Reading mutations in a minibinder against a SUKH-4 immunity protein

The target is the SUKH-4 immunity protein of a Micromonosporaceae toxin-antitoxin system: MTMPGRSEVLALLRQFDDPDLLEHPAGFDYRAEQDRFRALASSLGRRLDCVCDVDAGMNVQDASYLGQLVVPAAATVGGTAIFVRVSNFGGLALFGAERPGIYDDEETLILIGERDLRAVLEALAEFGYVPLLEDVLAREYDGTSDALREAYTRYPASWFIRYFDYL

The starting design is a 64-residue minibinder: MRVRFIDDDGDTLFSAEIPTPGSSDKEQRLLVPIREGYYLFVAGPADEIDYDIVDAIAEELRRL

The two are predicted to dock like this:
Amino acid sequence: MTMPGRSEVLALLRQFDDPDLLEHPAGFDYRAEQDRFRALASSLGRRLDCVCDVDAGMNVQDASYLGQLVVPAAATVGGTAIFVRVSNFGGLALFGAERPGIYDDEETLILIGERDLRAVLEALAEFGYVPLLEDVLAREYDGTSDALREAYTRYPASWFIRYFDYL
Amino acid sequence: MRVRFIDDDGDTLFSAEIPTPGSSDKEQRLLVPIREGYYLFVAGPADEIDYDIVDAIAEELRRL
């Protein structure tokens, strides 16, 4: 129940990077992936004795990610909400405190705390997701999609946009 | 809006919270190149991002 190291994550980011398909991979089974994500939300809710707020399905379109769940702040040890966002690619699952972009990895781990981190990692492992923190995703996108790279003129695209954001 | 000066490994060299008004549910993040291997990372609600402030910070960092 460990997170992959930086070099492993970078390899995964490149492995799943399709030059032509930015929203989801070929042969993507949307219903199966939605069922898996909602099962994750139910499992995490049971582990933390809460009902997770789920934003998925028709509310998430034109994006590289499937959906996001939120553990309400009242149910967490640290008093901050915990989000889990799941990419359409590779079973990659980003988690953190409150919402993406607010905290670095060190701050995130302190805010989540050991009990809740264990619950998140165990739930992700139960359903075969790959847990990620955000800092490795803040890197400039240097992958194979020319379309993504060229769409960002004022500032470069990041690996976060490739896997966890609207396109 | 939050700003972080980061290197290629994602390690934060410094960070600051800059008070700007905004409450958007939509999040925004910018990765602003400063020089080879160094970036200014900016994040927050989309309406809190002040691009003039971001550009000013980036220009100061480029002079260092």

The site consists mostly of target loops, R99 to D104, R139 to E140 and R154 to S158, together with helical residues such as E134, D135 and A138. The binder meets this highly charged surface mainly with its strands. Structures and outcomes alike are computed rather than measured, so every effect on binding is a prediction. Each variant is made from, and compared with, the best design so far, called the incumbent.

What follows from K26R, at a binder loop position with no steady hold on the target? It is predicted to be neutral, and the starting design remains the incumbent. The arginine finds no lasting partner either, so the target probably sees little difference between the two positive side chains.

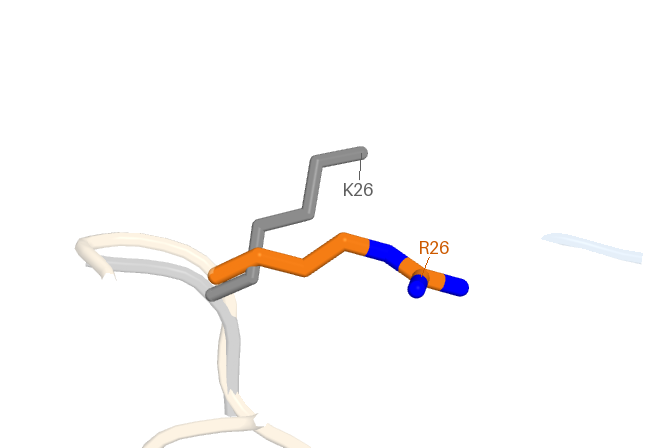
K26R has no target residue close enough to draw; close-ups show the old side chain in gray, the new in orange and target residues in blue. Here and below, any dashes link polar atoms that lie close in one sampled model; the text goes by what most predictions agree on, which may be fewer bonds.

Binder E27, in strand 3, forms a salt bridge with target R85 and rests against P100. What does shortening it through E27D do? The mutation is predicted to boost binding and is carried forward. D27 pairs with both R85 and R99 of the target, which suggests that the shorter acid places its charge better between these arginines.

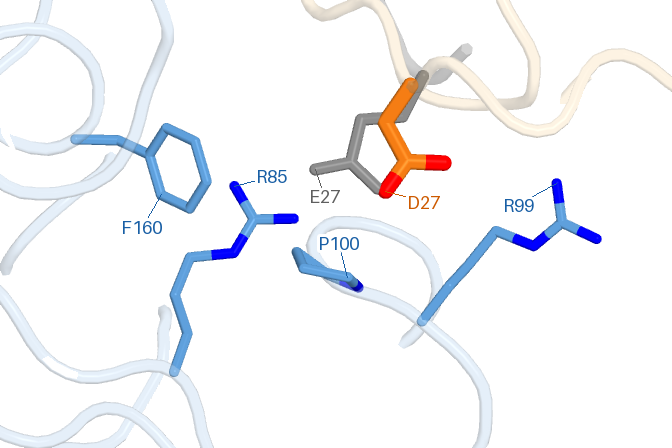
E27D is shown with target R85, R99, P100 and F160.

How does T12M fare, given that this binder loop threonine only grazes target D104? It is predicted to be strongly deleterious, and T12 stays. The variant has no reliable bound model. Perhaps a long, nonpolar side chain fits poorly beside the aspartate, where a small polar one is accommodated.

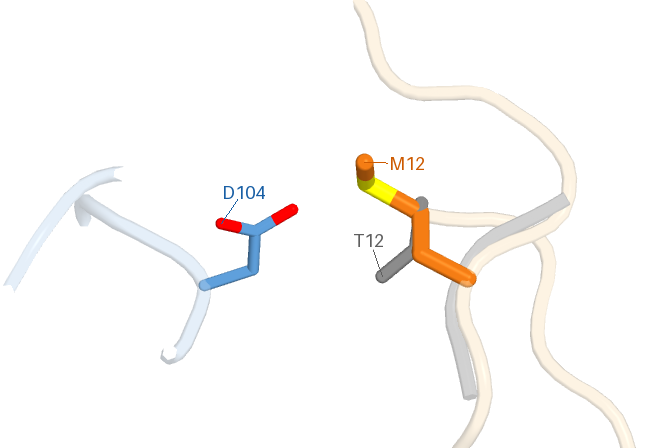
T12M is shown beside target D104.

Binder L31, in strand 3, lies against target E140, while D55, in the binder's helix, makes a salt bridge to target R154 and a hydrogen bond to Y155. What do L31N and D55G do together? They are predicted to diminish binding greatly, and neither is kept. No dependable pose emerges. Lost nonpolar packing, a lost charge pair or a helix loosened by glycine could each be responsible.

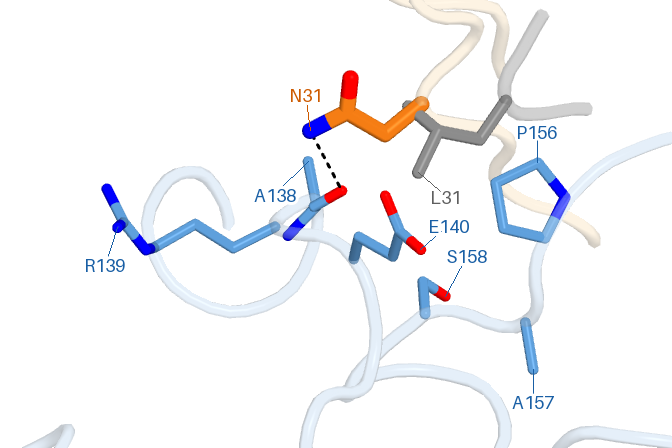
L31N is shown among target A138, R139, E140 and P156 to S158.

Binder F41, in strand 4, covers target G101 and A138. What if F41I is combined with L31D, at the leucine touching target E140? The pair is predicted to be highly deleterious, so the incumbent stands. The binder's placement becomes uncertain. Aspartate may repel E140, and isoleucine may fail to fill the space of the flat ring, but their effects cannot be separated.

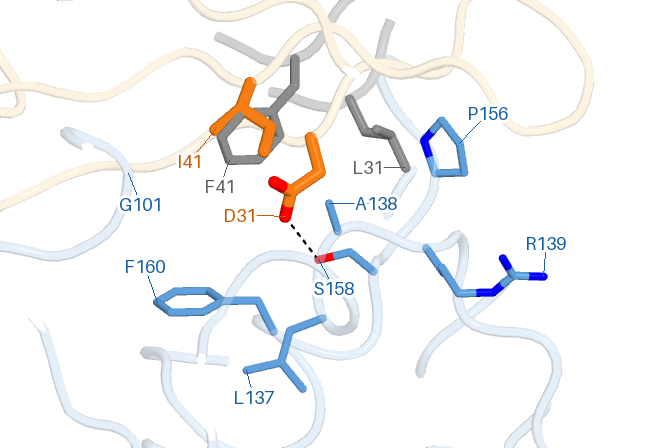
L31D and F41I are shown with target residues including G101, A138, R139 and F160.

In strand 1, binder R4 leans on target D104 and pairs with D135, while binder T12 brushes D104. What is the effect of R4Y with T12H? Predicted binding diminishes sharply, and both are dropped. There is no trustworthy pose to inspect. Removing a positive charge from this acidic patch is a plausible cost, as is enlarging residue 12 again.

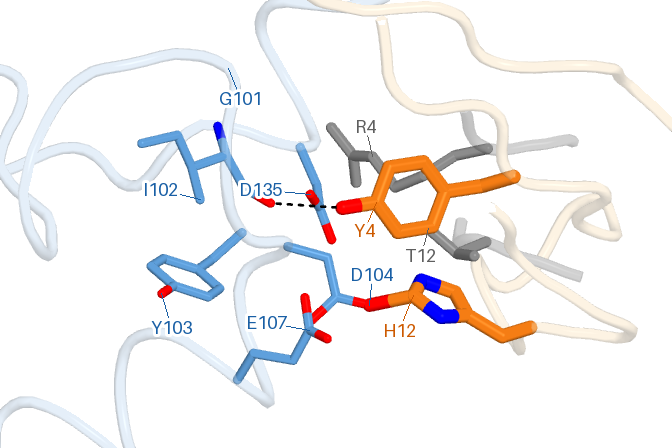
R4Y and T12H are shown with target G101 to D104, E107 and D135.

What happens with P45K, where the binder's strand 4 proline sits against target R99? It is predicted to be beneficial and joins the incumbent. The lysine still lies along R99, while binder R2 loses its hydrogen bond to the target's I102 backbone and binder D27 loses its bridge to R85. These contacts do not explain the gain. Replacing proline restores a backbone NH and may let the strand form more regularly.

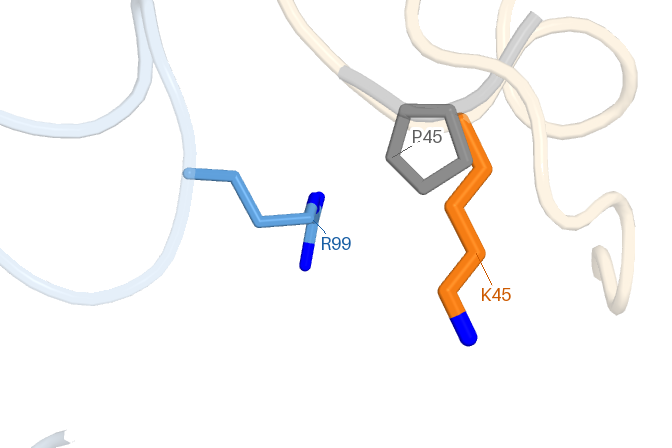
P45K is shown next to target R99.

Binder A43, also in strand 4, sits against target G101. How does A43M compare? It is predicted to diminish binding severely, so alanine is retained. The complex cannot be modeled with confidence. Because glycine has no side chain, A43 approaches the target backbone itself, probably leaving no room for methionine.

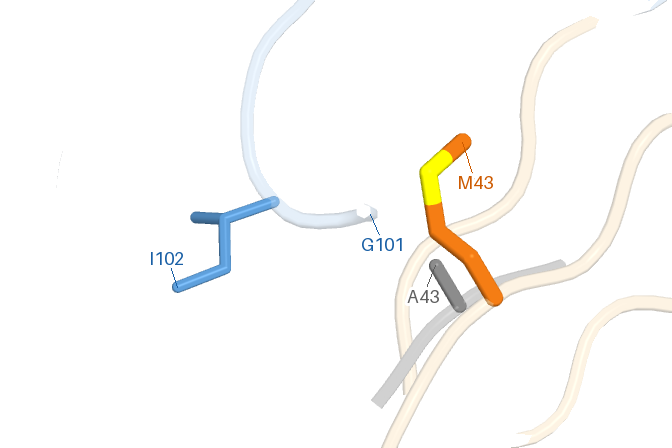
A43M is shown with target G101 and I102.

The backbone of binder loop residue D8 forms a hydrogen bond with target R139. What does D8P bring? The variant is predicted to be strongly deleterious and is set aside. That hydrogen bond survives, but salt bridges from binder D9 to target R139 and from binder D11 to target R6 disappear. Proline may reshape the loop and misdirect these acids, outweighing the contacts that binder R2 and L31 regain.

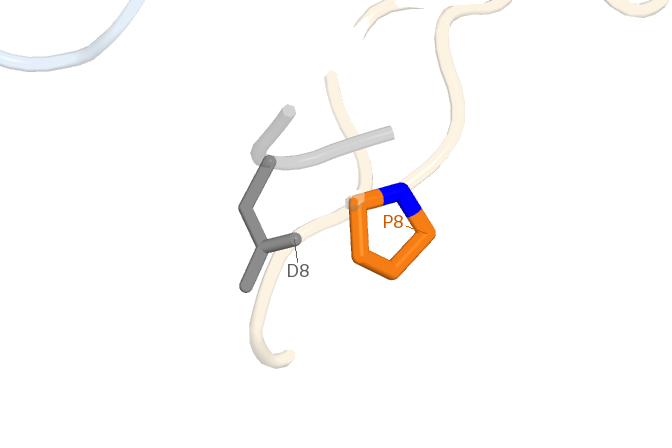
D8P is shown with no target residue near enough to draw.

Binder D27 now both touches target R99 and pairs with its charge. What comes of D27Y? Binding is predicted to diminish greatly, and D27 remains. No convincing pose is found. Tyrosine removes the negative charge and adds bulk, whereas the neighboring target arginines appear to prefer a compact acid.

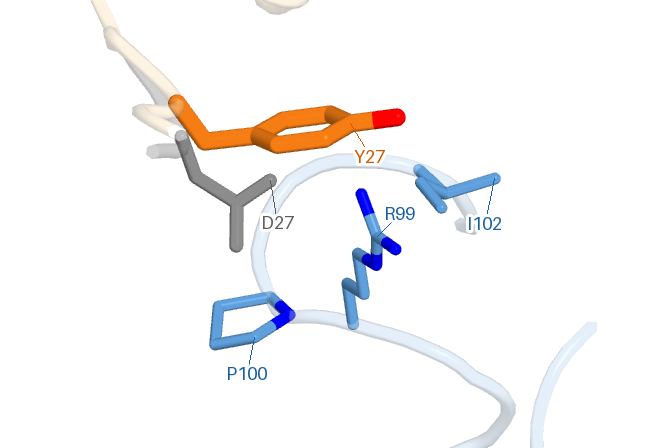
D27Y is shown with target R99, P100 and I102.

What does L31N do alone, replacing the binder leucine that rests on target E140? It is predicted to be highly deleterious, leaving the incumbent unchanged. Again the bound arrangement is unresolved. Asparagine is near leucine in size, so the loss of nonpolar surface is the likely cause. This mutation could account for the earlier result with D55G, whose own effect remains unknown.

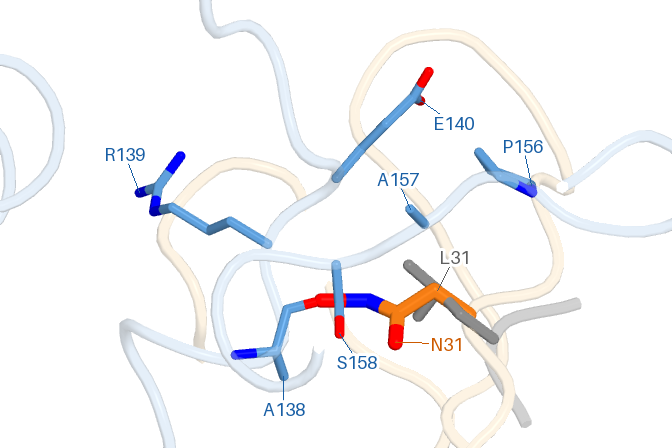
L31N is shown near target A138 to E140 and P156 to S158.

Binder R29, in strand 3, bridges to target E134 and lies on F160, while binder K26 still lacks a steady partner. How do K26R and R29Q fare together? They are predicted to boost binding, and both are carried forward. R26 reaches target Y166, and Q29 keeps the F160 contact while hydrogen bonding to E134. Binder D27 switches its salt bridge from target R99 to R85. The earlier neutral result for K26R hints that the smaller glutamine matters, but R26 gains a contact here, so neither earns sole credit.

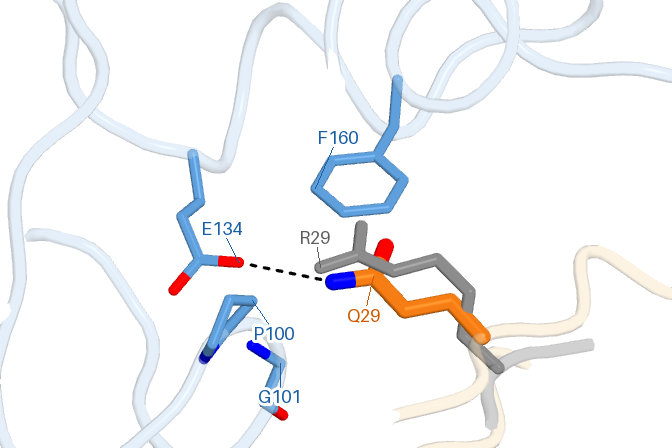
R29Q is shown with target P100, G101, E134 and F160.

In strand 4, binder Y39 presses against target E140 and forms a hydrogen bond with it. What is the result of Y39R? It is predicted to be severely deleterious, and tyrosine stays. Although arginine could in principle pair with glutamate, the variant has no reliable pose. The rigid ring probably supplies a fit that opposite charge cannot replace.

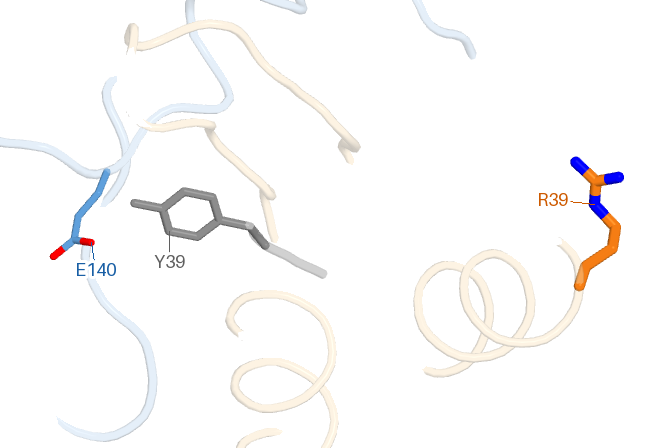
Y39R is laid onto the earlier design's pose, beside target E140.

Binder F14, in strand 2, makes no persistent contact with the target. What does trimming it through F14A do? This is predicted to be beneficial, and the variant becomes the incumbent. A14 has no steady partner either, so the effect seems indirect. Binder R4 gains a hydrogen bond to the target's G101 backbone, and binder D9 and D11 regain salt bridges with target R139 and R6. Other contacts lapse, including the bond from binder Q29 to target E134. Removing the ring may let the first strand and its loop settle differently.

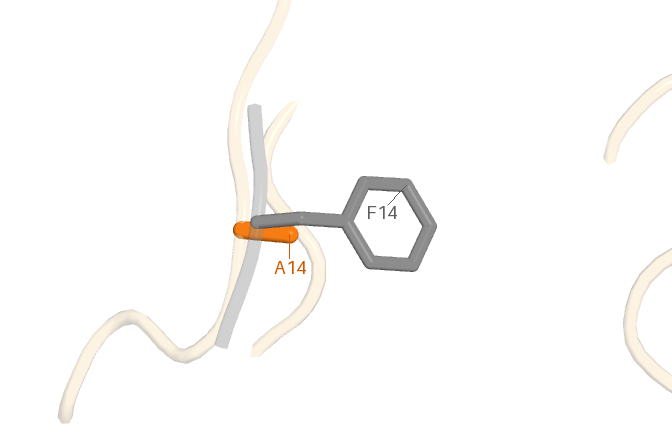
F14A is shown with no target residue within drawing range.

With binder R26 against target Y166, and binder F41 over target G101 and A138, what follows from R26L plus F41Y? The combination is predicted to diminish binding and is not kept. Y41 preserves the ring's packing and adds a hydrogen bond to target E134, while L26 leaves Y166 and bonds through its backbone to target R99. The new bonds may not repay the cost of burying a hydroxyl or giving up Y166.

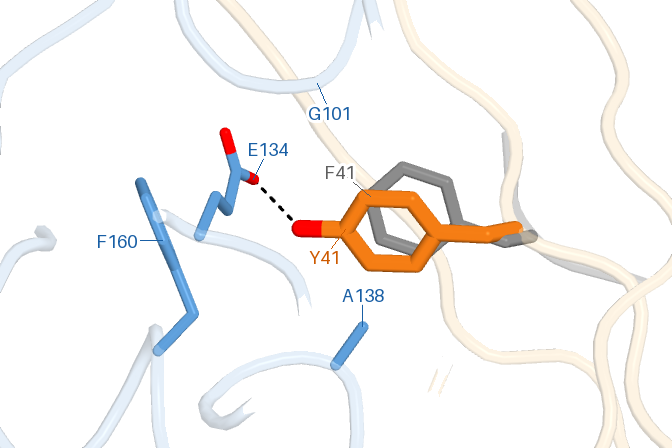
F41Y is shown with target G101, E134, A138 and F160.

Binder G44, in strand 4, only skims target I102. What if G44W accompanies R26F, at the arginine touching target Y166? The variant is predicted to be strongly deleterious, and the incumbent holds. F26 has no steady target contact, and W44 scarcely reaches target R99. Neither ring seems to find a pocket, and tryptophan may also strain the strand.

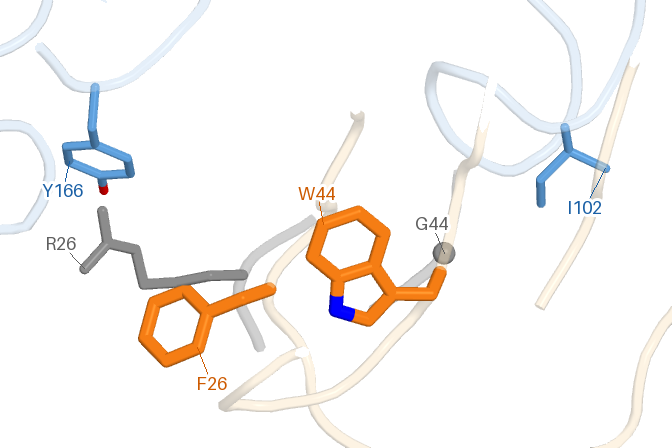
R26F and G44W are shown with target I102 and Y166.

How does L31K fare, putting a positive charge where the binder's leucine meets target E140? It is predicted to diminish binding greatly, so leucine stays. K31 lies along target R139 and E140 and hydrogen bonds to the A138 backbone, but forms no salt bridge, and binder Y39 loses its packing against E140. As with asparagine and aspartate, a polar group seems ill suited to this position.

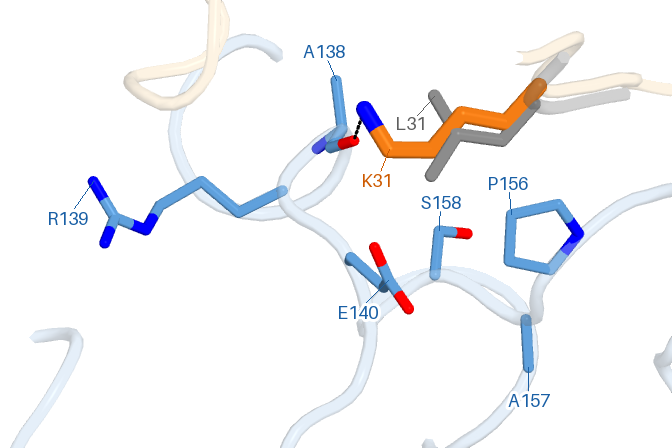
L31K is shown among target A138 to E140 and P156 to S158.

Binder P33, in strand 3, nestles against target P156, and binder K45 lies along target R99 despite their like charges. What do P33I and K45G do? Together they are predicted to be highly deleterious, and neither is adopted. No pose is firm enough to interpret. Isoleucine may spoil the fit between the proline rings, or glycine may loosen strand 4 and forfeit the R99 contact.

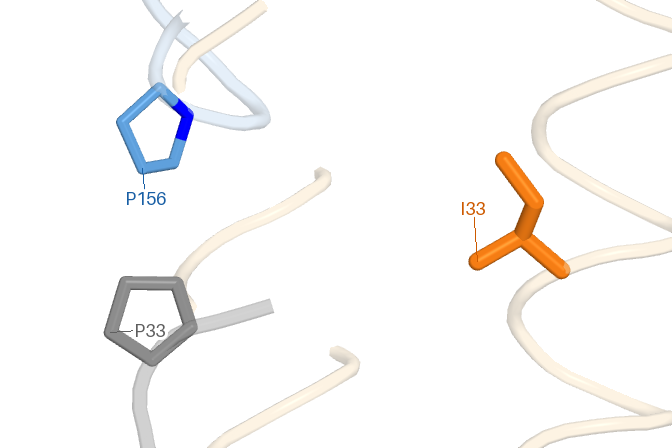
P33I is laid onto the earlier design's pose, next to target P156.

The best design overall carries F14A, K26R, E27D, R29Q and P45K, has a confidently modeled interface, and is predicted to bind far better than the start: MRVRFIDDDGDTLASAEIPTPGSSDRDQQLLVPIREGYYLFVAGKADEIDYDIVDAIAEELRRL

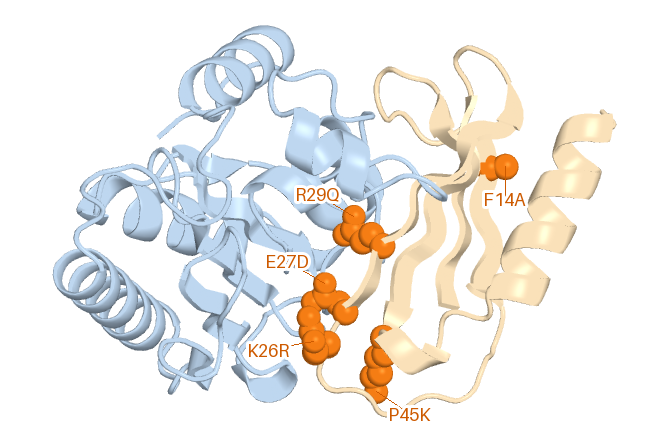
The final complex shows the target in pale blue and the binder in pale orange, with side chains that differ from the start as orange spheres.

For this target, the predictions favor close-fitting strands surrounded by well-placed charges. Single mutations give the clearest guidance: nonpolar leucine at binder position 31 and tyrosine at 39 against target E140, a small residue at 43 against G101, a short acid at 27 near R85 and R99, and small, polar threonine at 12 beside D104. They also favor lysine over proline at 45 and alanine over phenylalanine at 14, possibly through the binder's own shape.

Combined mutations give less certain support for arginine at binder position 4 by target D104 and D135, arginine at 26 on Y166, glutamine at 29 on F160, proline at 33 on P156, phenylalanine at 41 over G101 and A138, and an acid at 55 facing R154. The predictions disfavor added bulk at binder positions 12, 27 and 43, polar or charged residues at 31, proline at 8, and trading the packing around target E140 for a positive charge.